Designing a nanobody against a GIY-YIG nuclease family protein

This site poses a problem of charge and shape. Its loops and strands carry arginines and lysines, with charged tips on greasy stems, while a nearby helix offers glutamate, serine and proline. A binder must accommodate this mixed surface without burying charges unpaired.

The target is a GIY-YIG nuclease family protein from Phocaeicola, possibly one domain of it: MLKEEHWSRLIKYLDKDNNDISPEINSIPDNKGGVYIFFIVGPTLPFIERYIAYIGRAQSTPYQNIRKRVKEYLRESNKVNGRHKIVELFKHWKDYLYLMYFECEDNERIVQLEGYLIHSILPPFNDDIPYKIEIKTPQKAF

The starting binder is a nanobody: EVQLVESGGGVVQPGGSLRLSCVASRISSSIIVDAWYRQTPGNQRDWLATIHRNGRISYADSVKGRFTVSRDNAKNTVYLQMNSLRPEDTALYYCRDNTGLYWGQGTLVTVSS

Predicted starting complex, target first:
């Protein structure tokens, strides 16, 4: 686990018309991997101002980085054969999606951090929450 | 507490230049000014540029090539050099910190012929 806190600010995922990727997504590194969190943000959720919907990762490789990976979700949400929970997330919540990311160049640490966060938080739109992993410590979301 | 103050706005003719400054005070080591936005009446704030802690810079397509962001870490100051200004650049310009919690109060730029 990294000792320094390098989470980004919240970035709205879609543009002001909710049709295309927000221009600010281009501030995300296109040469580094990391972990990212999709939040649902808005007054539509009782008692919750920010709801952790989905946690994912991008490896640091010549072919993958955080910016490239997060942009793929909009395309996937529109595909007939897209992952069911991603399609459902976008079907109901696309206009309210925000993103935070944590850049990291160490691919092993990226995998470990994503796994830790998913197991600690159990986001409803992640597909494979391991049923045999013991969760011992509450995780501070932000 | 943390305070961000923009300056340098004013009235300029199309094709002109302005340099905006954003000075941060009472910041902790984890907080830096890293971004510029602008807002026209009745609209949301539009992102313009980010200068990351490591010095990497990203620009919105609408300003790329005309605007340049820079930072002086010793002075906790971020600059926005605006060249080739157009009437559509008329807006209230804001700086923002890396956590997203703090905004300046804005400095007005008016580009009119």
């Amino acid at each position: 686990m990294l000792k320094e806190e390098h989470w980004s600010r919240l970035i709205k995922y879609l543009d002001k018309d909710n049709n295309d990727i927000s221009p600010e997504i281009n501030s995300i590194p296109d040469n580094k991997g990391g972990v990212y969190i999709f939040f649902i943000v808005g007054p539509t959720l009782p008692f919750i101002e920010r709801y952790i919907a989905y946690i994912g990762r991008a490896q640091s490789t010549p072919y993958q980085n955080i910016r490239k990976r997060v942009k793929e979700y909009l395309r996937e949400s529109n595909k007939v054969n897209g992952r069911h929970k991603i399609v459902e997330l976008f079907k109901h919540w696309k206009d309210y999606l925000y993103l935070m990311y944590f850049e990291c160049e160490d691919n092993e640490r990226i995998v470990q951090l994503e796994g830790y966060l998913i197991h600690s938080i159990l986001p409803p739109f992640n597909d494979d929450i391991p049923y045999k992993i013991e969760i011992k410590t509450p995780q501070k979301a932000f | 507490e943390v305070q961000l103050v923009e300056s340098g706005g004013g009235v300029v003719q199309p094709g002109g230049s302005l340099r905006l400054s954003c000075v941060a005070s009472r910041i902790s080591s984890s907080i830096i000014v890293d971004a510029w936005y602008r807002q026209t009446p009745g609209n949301q704030r539009d992102w313009l540029a980010t200068i990351h802690r490591n010095g990497r810079i990203s620009y919105a397509d609408s300003v790329k090539g005309r605007f340049t962001v820079s930072r002086d870490n010793a002075k906790n100051t971020v600059y926005l050099q605006m060249n080739s200004l157009r009437p559509e650049d008329t807006a209230l310009y804001y700086c923002r910190d890396n956590t997203g919690l703090y905004w300046g109060q804005g400095t007005l730029v008016t580009v009119s012929s």

All complexes here are models, and all outcomes are predictions drawn from them, not measurements. Numbering runs sequentially along each chain, not by an antibody scheme. Residues belong to the binder unless labelled as the target's. Each candidate is built from and compared with the reference, the best design so far.

Initially, Asp34 in CDR1 forms a salt bridge with target Arg9, which Arg96 and Asp97 in CDR3 also touch. Framework residues Tyr37 and Trp47 lie against the target helix around Glu24, and CDR2 reaches target Ser27 and Pro29.

For p.His52Gln with p.Ser58Ala, both in CDR2, the predicted change in binding is a decrease. Position 52 trades a hydrogen bond to the backbone of target Ser27 for one to target Tyr101. Alanine, lacking a hydroxyl, loses the bond to the backbone of target Asn26. The new bond apparently does not compensate, and the reference stays.

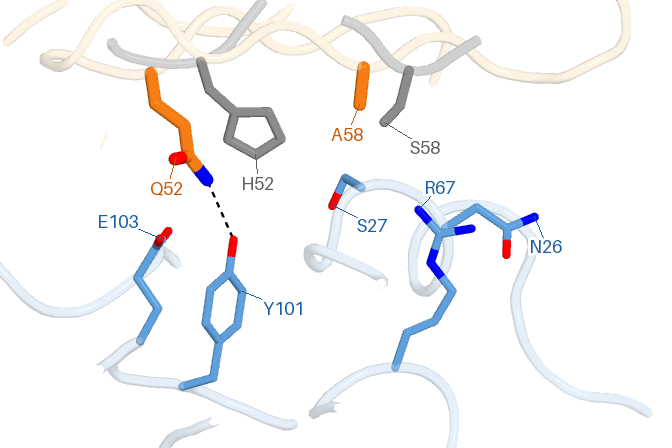
The p.His52Gln and p.Ser58Ala sites near target Asn26, Ser27 and Tyr101, with old side chains gray, new ones orange and target residues blue. Only one of the repeated predictions is pictured each time, with dashes for its possible hydrogen bonds; some don't hold up in repeat predictions, and the text doesn't count them.

The variant with p.Ala35Tyr in CDR1 and p.Asn98Gln in CDR3 shows far poorer predicted binding. Both original residues graze target Arg9, but the variant cannot be placed reliably. Crowding by tyrosine is a possibility only. Neither mutation is kept.

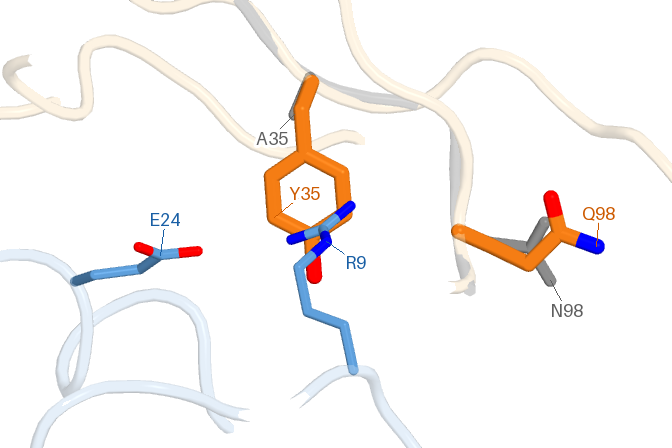
The p.Ala35Tyr and p.Asn98Gln variant laid onto the earlier pose, with target Arg9 and Glu24.

Let's talk about p.Arg56Glu in CDR2 with p.Arg96Ala in CDR3. The pair is predicted to help binding. Arg96 holds a positive charge close to target Arg9, and alanine plausibly relieves that repulsion. The binder shifts, and position 56 exchanges packing on target Pro29 for a hydrogen bond to target Asn31. Neither effect is isolated, and both mutations enter the reference.

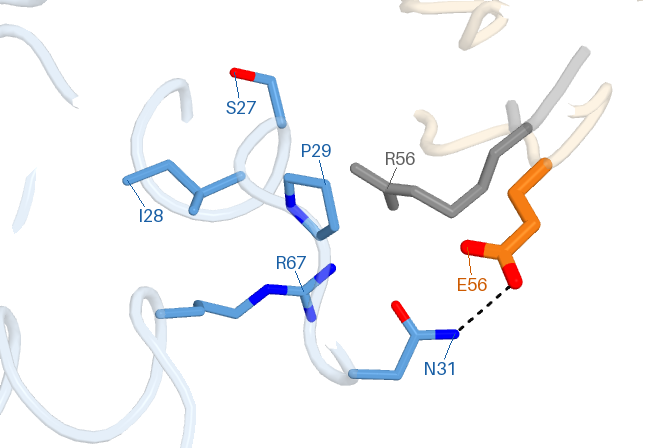
The p.Arg56Glu site with target Pro29 and Asn31.

Under p.Ser30Asn in CDR1 and p.Gly100Asn in CDR3, predicted affinity moves downward. Position 30 loses a faint contact with target His6, while Asn100 only brushes target Arg9, Leu10 and Arg50. The pose shifts, with gains and losses that offer no clear explanation. The reference stands.

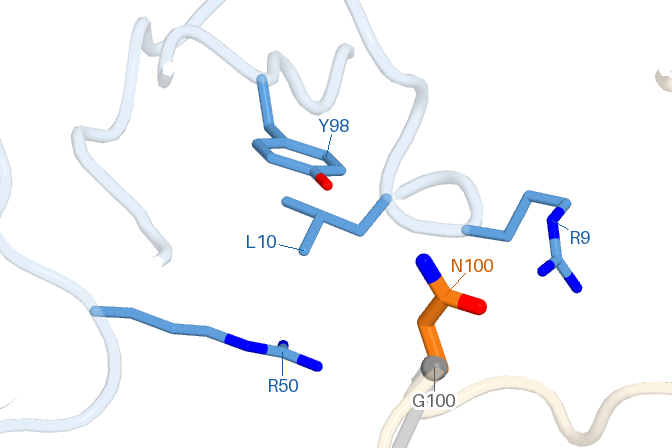
The p.Gly100Asn site near target Arg9, Leu10 and Arg50, with the old binder laid onto the new pose.

For p.Ser30Asn with p.Glu56Arg, the computed change in binding is an increase. Asn30 again has no steady partner. The restored Arg56 packs on target Pro29 and hydrogen-bonds to the backbone of target Ser27, using both its stem and its polar tip. As the binder resettles, Asp34 and Ala35 pack on target Arg9. This becomes the reference, and the result suggests that the earlier gain owes more to Ala96 than to Glu56.

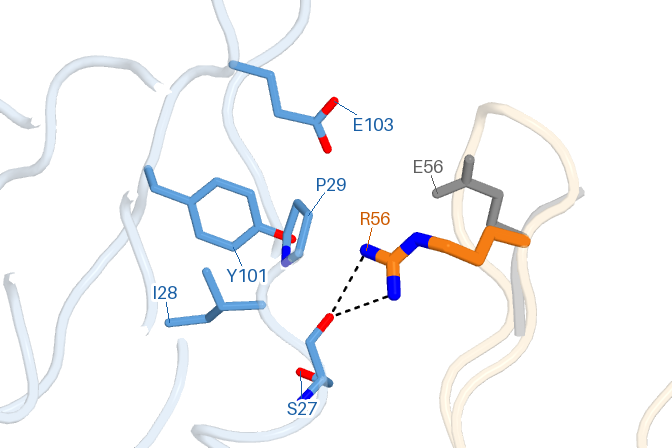
The p.Glu56Arg site near target Ser27 and Pro29, with the old binder laid onto the new pose.

The variant with p.Arg56Thr and, in CDR3, p.Leu101Ile shows poorer predicted binding. Threonine seems too short to reach target Ser27 and Pro29. Isoleucine, branched nearer the backbone, loses leucine's packing on target Arg50, and the pose shifts. Both are discarded.

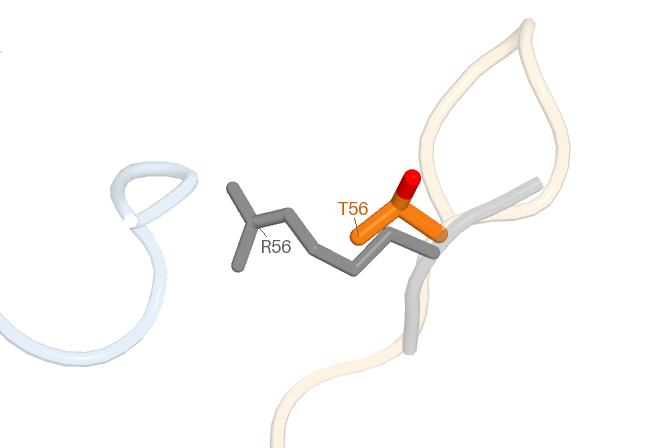
The p.Arg56Thr site, with the old binder laid onto the new pose and no target residue near enough to draw.

Consider p.Thr99Met with p.Gly100Asp in CDR3. Together they are predicted to hurt binding badly. Both new residues hydrogen-bond through their backbones to target Arg50, as Thr99 does. However, Leu101 leaves that arginine and Asn98 loses its backbone pairing with target Leu10, suggesting a disturbed loop. The reference stays.

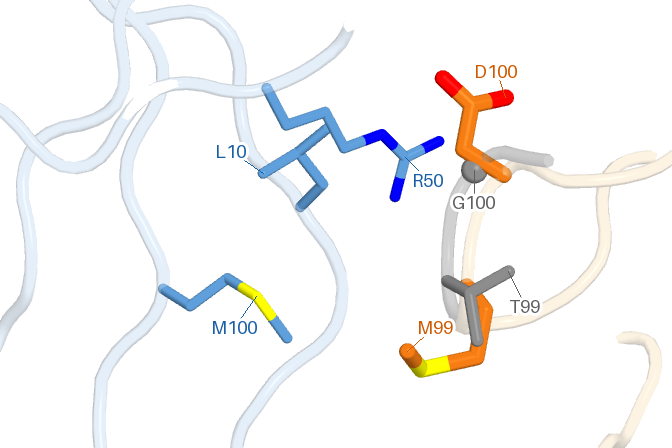
The p.Thr99Met and p.Gly100Asp sites with target Leu10, Arg50 and Met100.

Under p.Asp34Asn and p.Asp97Asn, modelled affinity moves sharply downward. Amides preserve shape but remove charge. The salt bridge from position 34 to target Arg9 becomes an ordinary hydrogen bond, while position 97 keeps its backbone bond to that residue and the pose shifts. Lost charge pairing is the likely cost, and both aspartates remain.

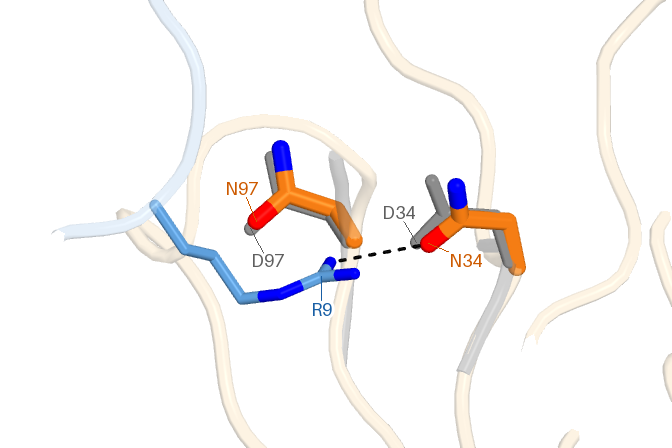
The p.Asp34Asn and p.Asp97Asn sites near target Arg9, with the old binder laid onto the new pose.

For p.Arg56His with p.Leu101Pro, the predicted change in binding is a large decrease. Histidine keeps none of arginine's contacts. Proline hardly reaches target Arg50, and its constrained backbone may explain why Asn98 stops pairing with target Leu10. Neither is kept.

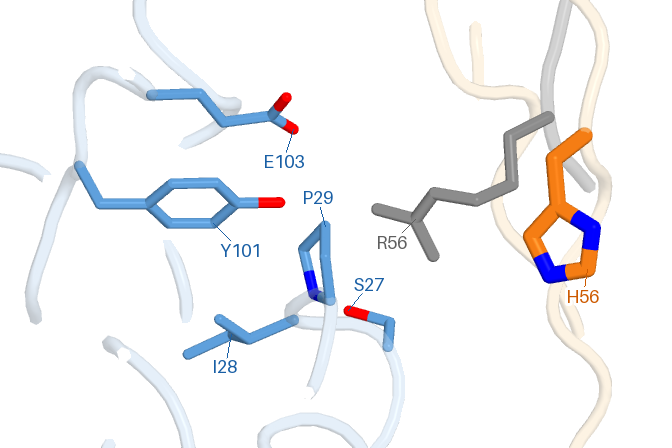
The p.Arg56His site with target Ser27 and Pro29.

The p.Asn30Tyr and p.Asp97Ser variant shows poorer computed binding. Tyrosine adds packing on target Glu4 and Glu5, and serine retains the backbone bond to target Arg9. Yet Arg53 leaves target His6 and Leu101 leaves target Arg50. Those losses, or the missing negative charge, may outweigh the gain. The reference holds.

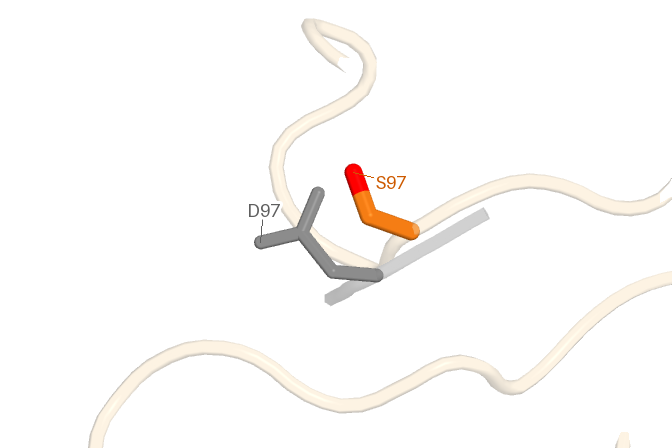
The p.Asp97Ser site, with no target residue near enough to draw.

Let's talk about p.Asp97Glu with p.Asn98Trp. They are predicted to help binding. Glutamate keeps the charge but loses the backbone bond to target Arg9. Tryptophan preserves the backbone pairing with target Leu10, and its broad ring extends packing from target Arg9 to target Trp7, Ser8 and Met100. Framework Asp46 also gains packing on target Lys16. Both mutations join the reference, with the credit unassigned.

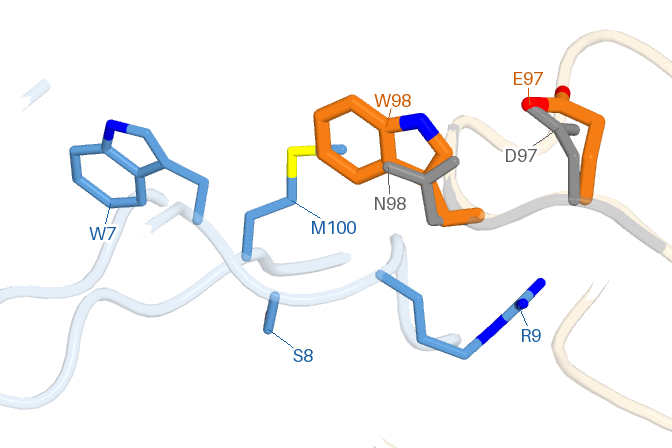
The p.Asp97Glu and p.Asn98Trp sites with target Trp7, Ser8, Arg9 and Met100.

Under p.Trp98Asn and p.Gly100Asn, predicted affinity hardly moves. The ring's extra packing disappears, but the backbone pairing survives, and Asn100 hydrogen-bonds to target Arg9 and the backbone of target Leu10. Either these bonds compensate or the ring contributes little. The reference is unchanged.

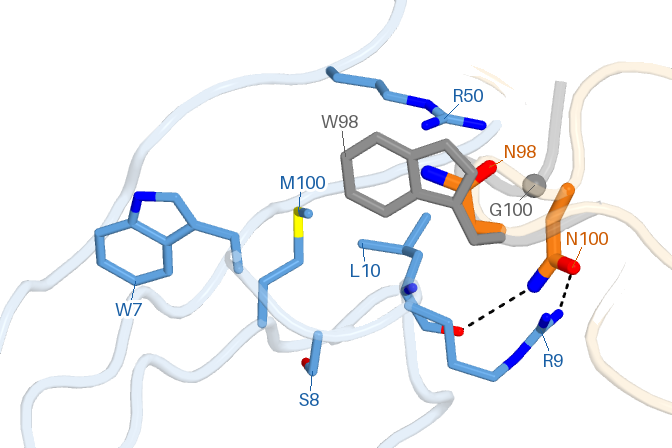
The p.Trp98Asn and p.Gly100Asn sites with target Trp7, Arg9, Leu10 and Met100.

For p.Ala96Arg with p.Leu101Phe, the modelled change in binding is a steep decrease. Phenylalanine still packs on target Arg50, but Arg96 again brings like charge to target Arg9, and Tyr37 loses its packing there. Repulsion fits the earlier gain with alanine, although phenylalanine may share the blame. Both are dropped.

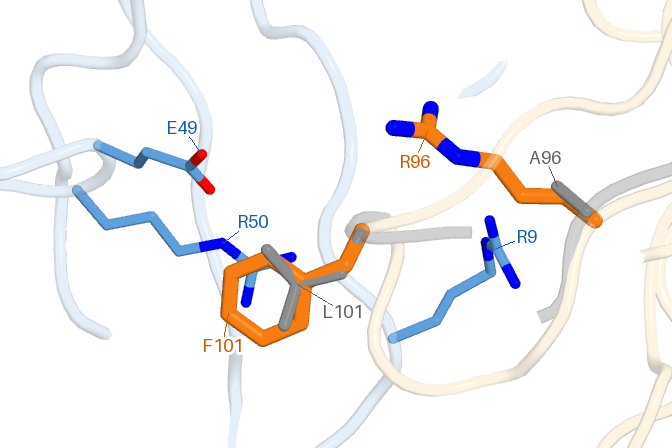
The p.Ala96Arg and p.Leu101Phe sites with target Arg9, Glu49 and Arg50.

The variant with p.Thr50Arg and p.Arg56Gln, both in CDR2, shows poorer predicted binding. Where threonine makes only glancing contact, arginine hydrogen-bonds to target Ser27 and Tyr101. Gln56 stays on target Pro29 and bonds to target Asp30 and Arg67. But the new positive charge sits near target Arg9, and the shifted pose loses the Asp34 and Ala35 packing there. Extra hydrogen bonds apparently cannot offset this, so the reference stays.

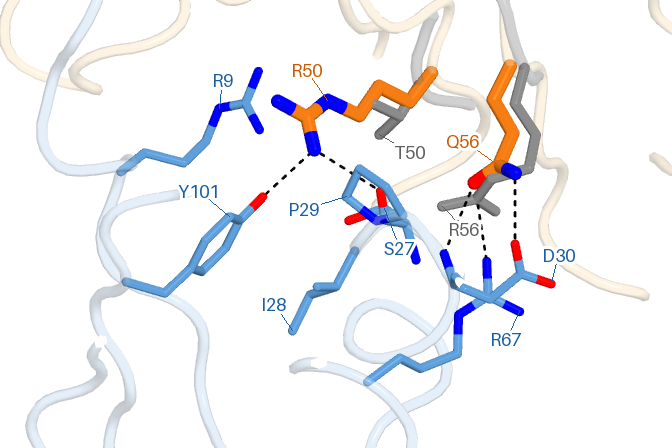
The p.Thr50Arg and p.Arg56Gln sites near target Arg9, Ser27, Pro29 and Asp30, with the old binder laid onto the new pose.

Consider p.Ala35Gly with p.Gly100Tyr. They are expected to hurt binding greatly. Removing alanine's methyl ends its packing on target Arg9. Tyr100 packs on target Arg9, Leu10 and Tyr98 and hydrogen-bonds to target Glu24, but the binder's Trp98 leaves target Trp7 and Ser8, perhaps because of crowding. Neither mutation is kept.

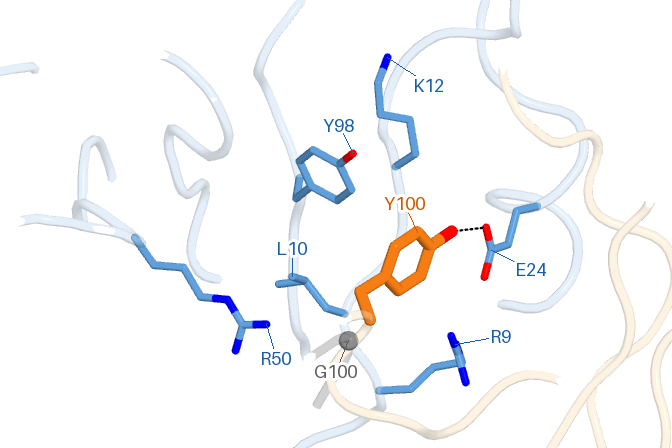
The p.Gly100Tyr site with target Arg9, Leu10, Glu24 and Tyr98.

Under p.Ser29Lys in CDR1 and p.Trp98Asn, computed affinity stays about level. Position 29 has no steady contact either way, and Asn98 keeps the pairing with target Leu10. With no new contact to compensate, the ring looks dispensable, hinting that Glu97 matters more than its faint contact suggests. The reference stands.

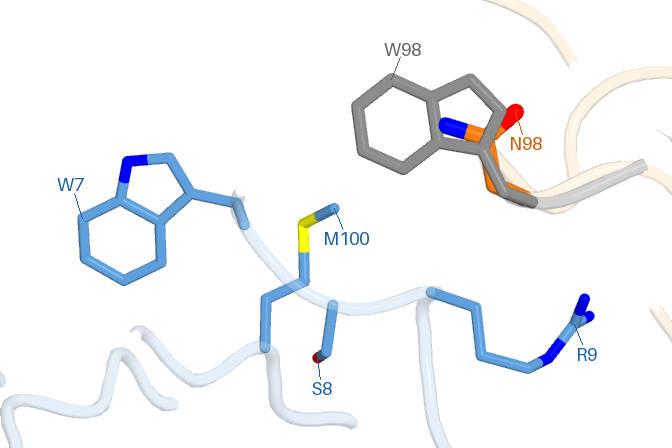
The p.Trp98Asn site with target Trp7, Ser8, Arg9 and Met100.

For p.Thr99Ile with p.Gly100Trp, the predicted change in binding is a large decrease. The original residues sit beside target Arg50, but the variant has no dependable pose. Excess bulk is a plausible, unconfirmed cause. Both are discarded.

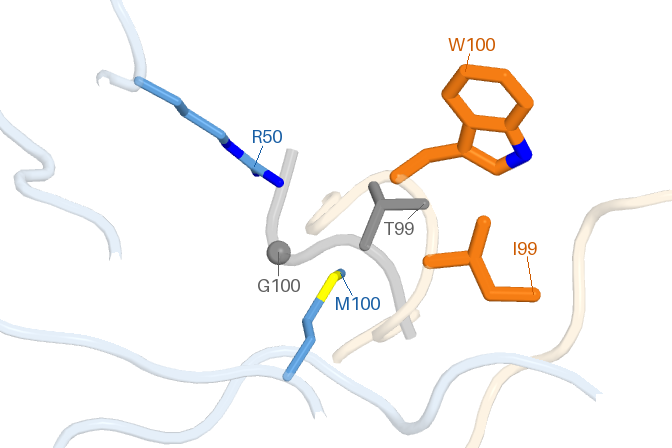
The p.Thr99Ile and p.Gly100Trp variant laid onto the earlier pose, with target Arg50 and Met100.

The best design overall carries p.Ser30Asn, p.Arg96Ala, p.Asp97Glu and p.Asn98Trp. Its interface is confidently modelled, and its predicted binding is far better than the start's: EVQLVESGGGVVQPGGSLRLSCVASRISSNIIVDAWYRQTPGNQRDWLATIHRNGRISYADSVKGRFTVSRDNAKNTVYLQMNSLRPEDTALYYCAEWTGLYWGQGTLVTVSS

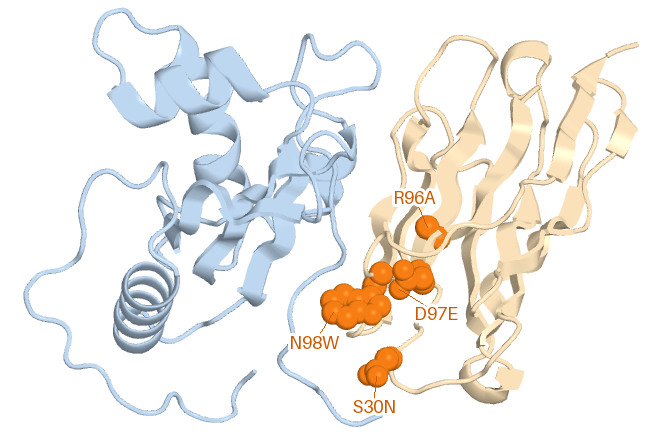
The final complex, target pale blue and binder pale orange, with side chains that differ from the start as orange spheres.

The predictions favor a binder organized around target Arg9, with Asp34 pairing its charge, Ala35 and Tyr37 packing against it, a small neutral residue at 96 and an acid at 97. In CDR3, they favor backbone bonds from position 98, tryptophan or asparagine, to target Leu10 and from Thr99 to target Arg50, with Leu101 packed alongside. Position 100 suits glycine and sometimes tolerates asparagine.

Elsewhere, the favored design keeps the long Arg56 over target Ser27 and Pro29, His52 and Ser58 at target Ser27, aromatic Tyr37 and Trp47 on the target helix, and Gln44 and Asp46 at target Lys16. Since mutations come in pairs, these preferences remain inferences. The predictions argue against positive charge beside target Arg9, bulky rings at 35 or 100, and new contacts gained at the expense of these anchors.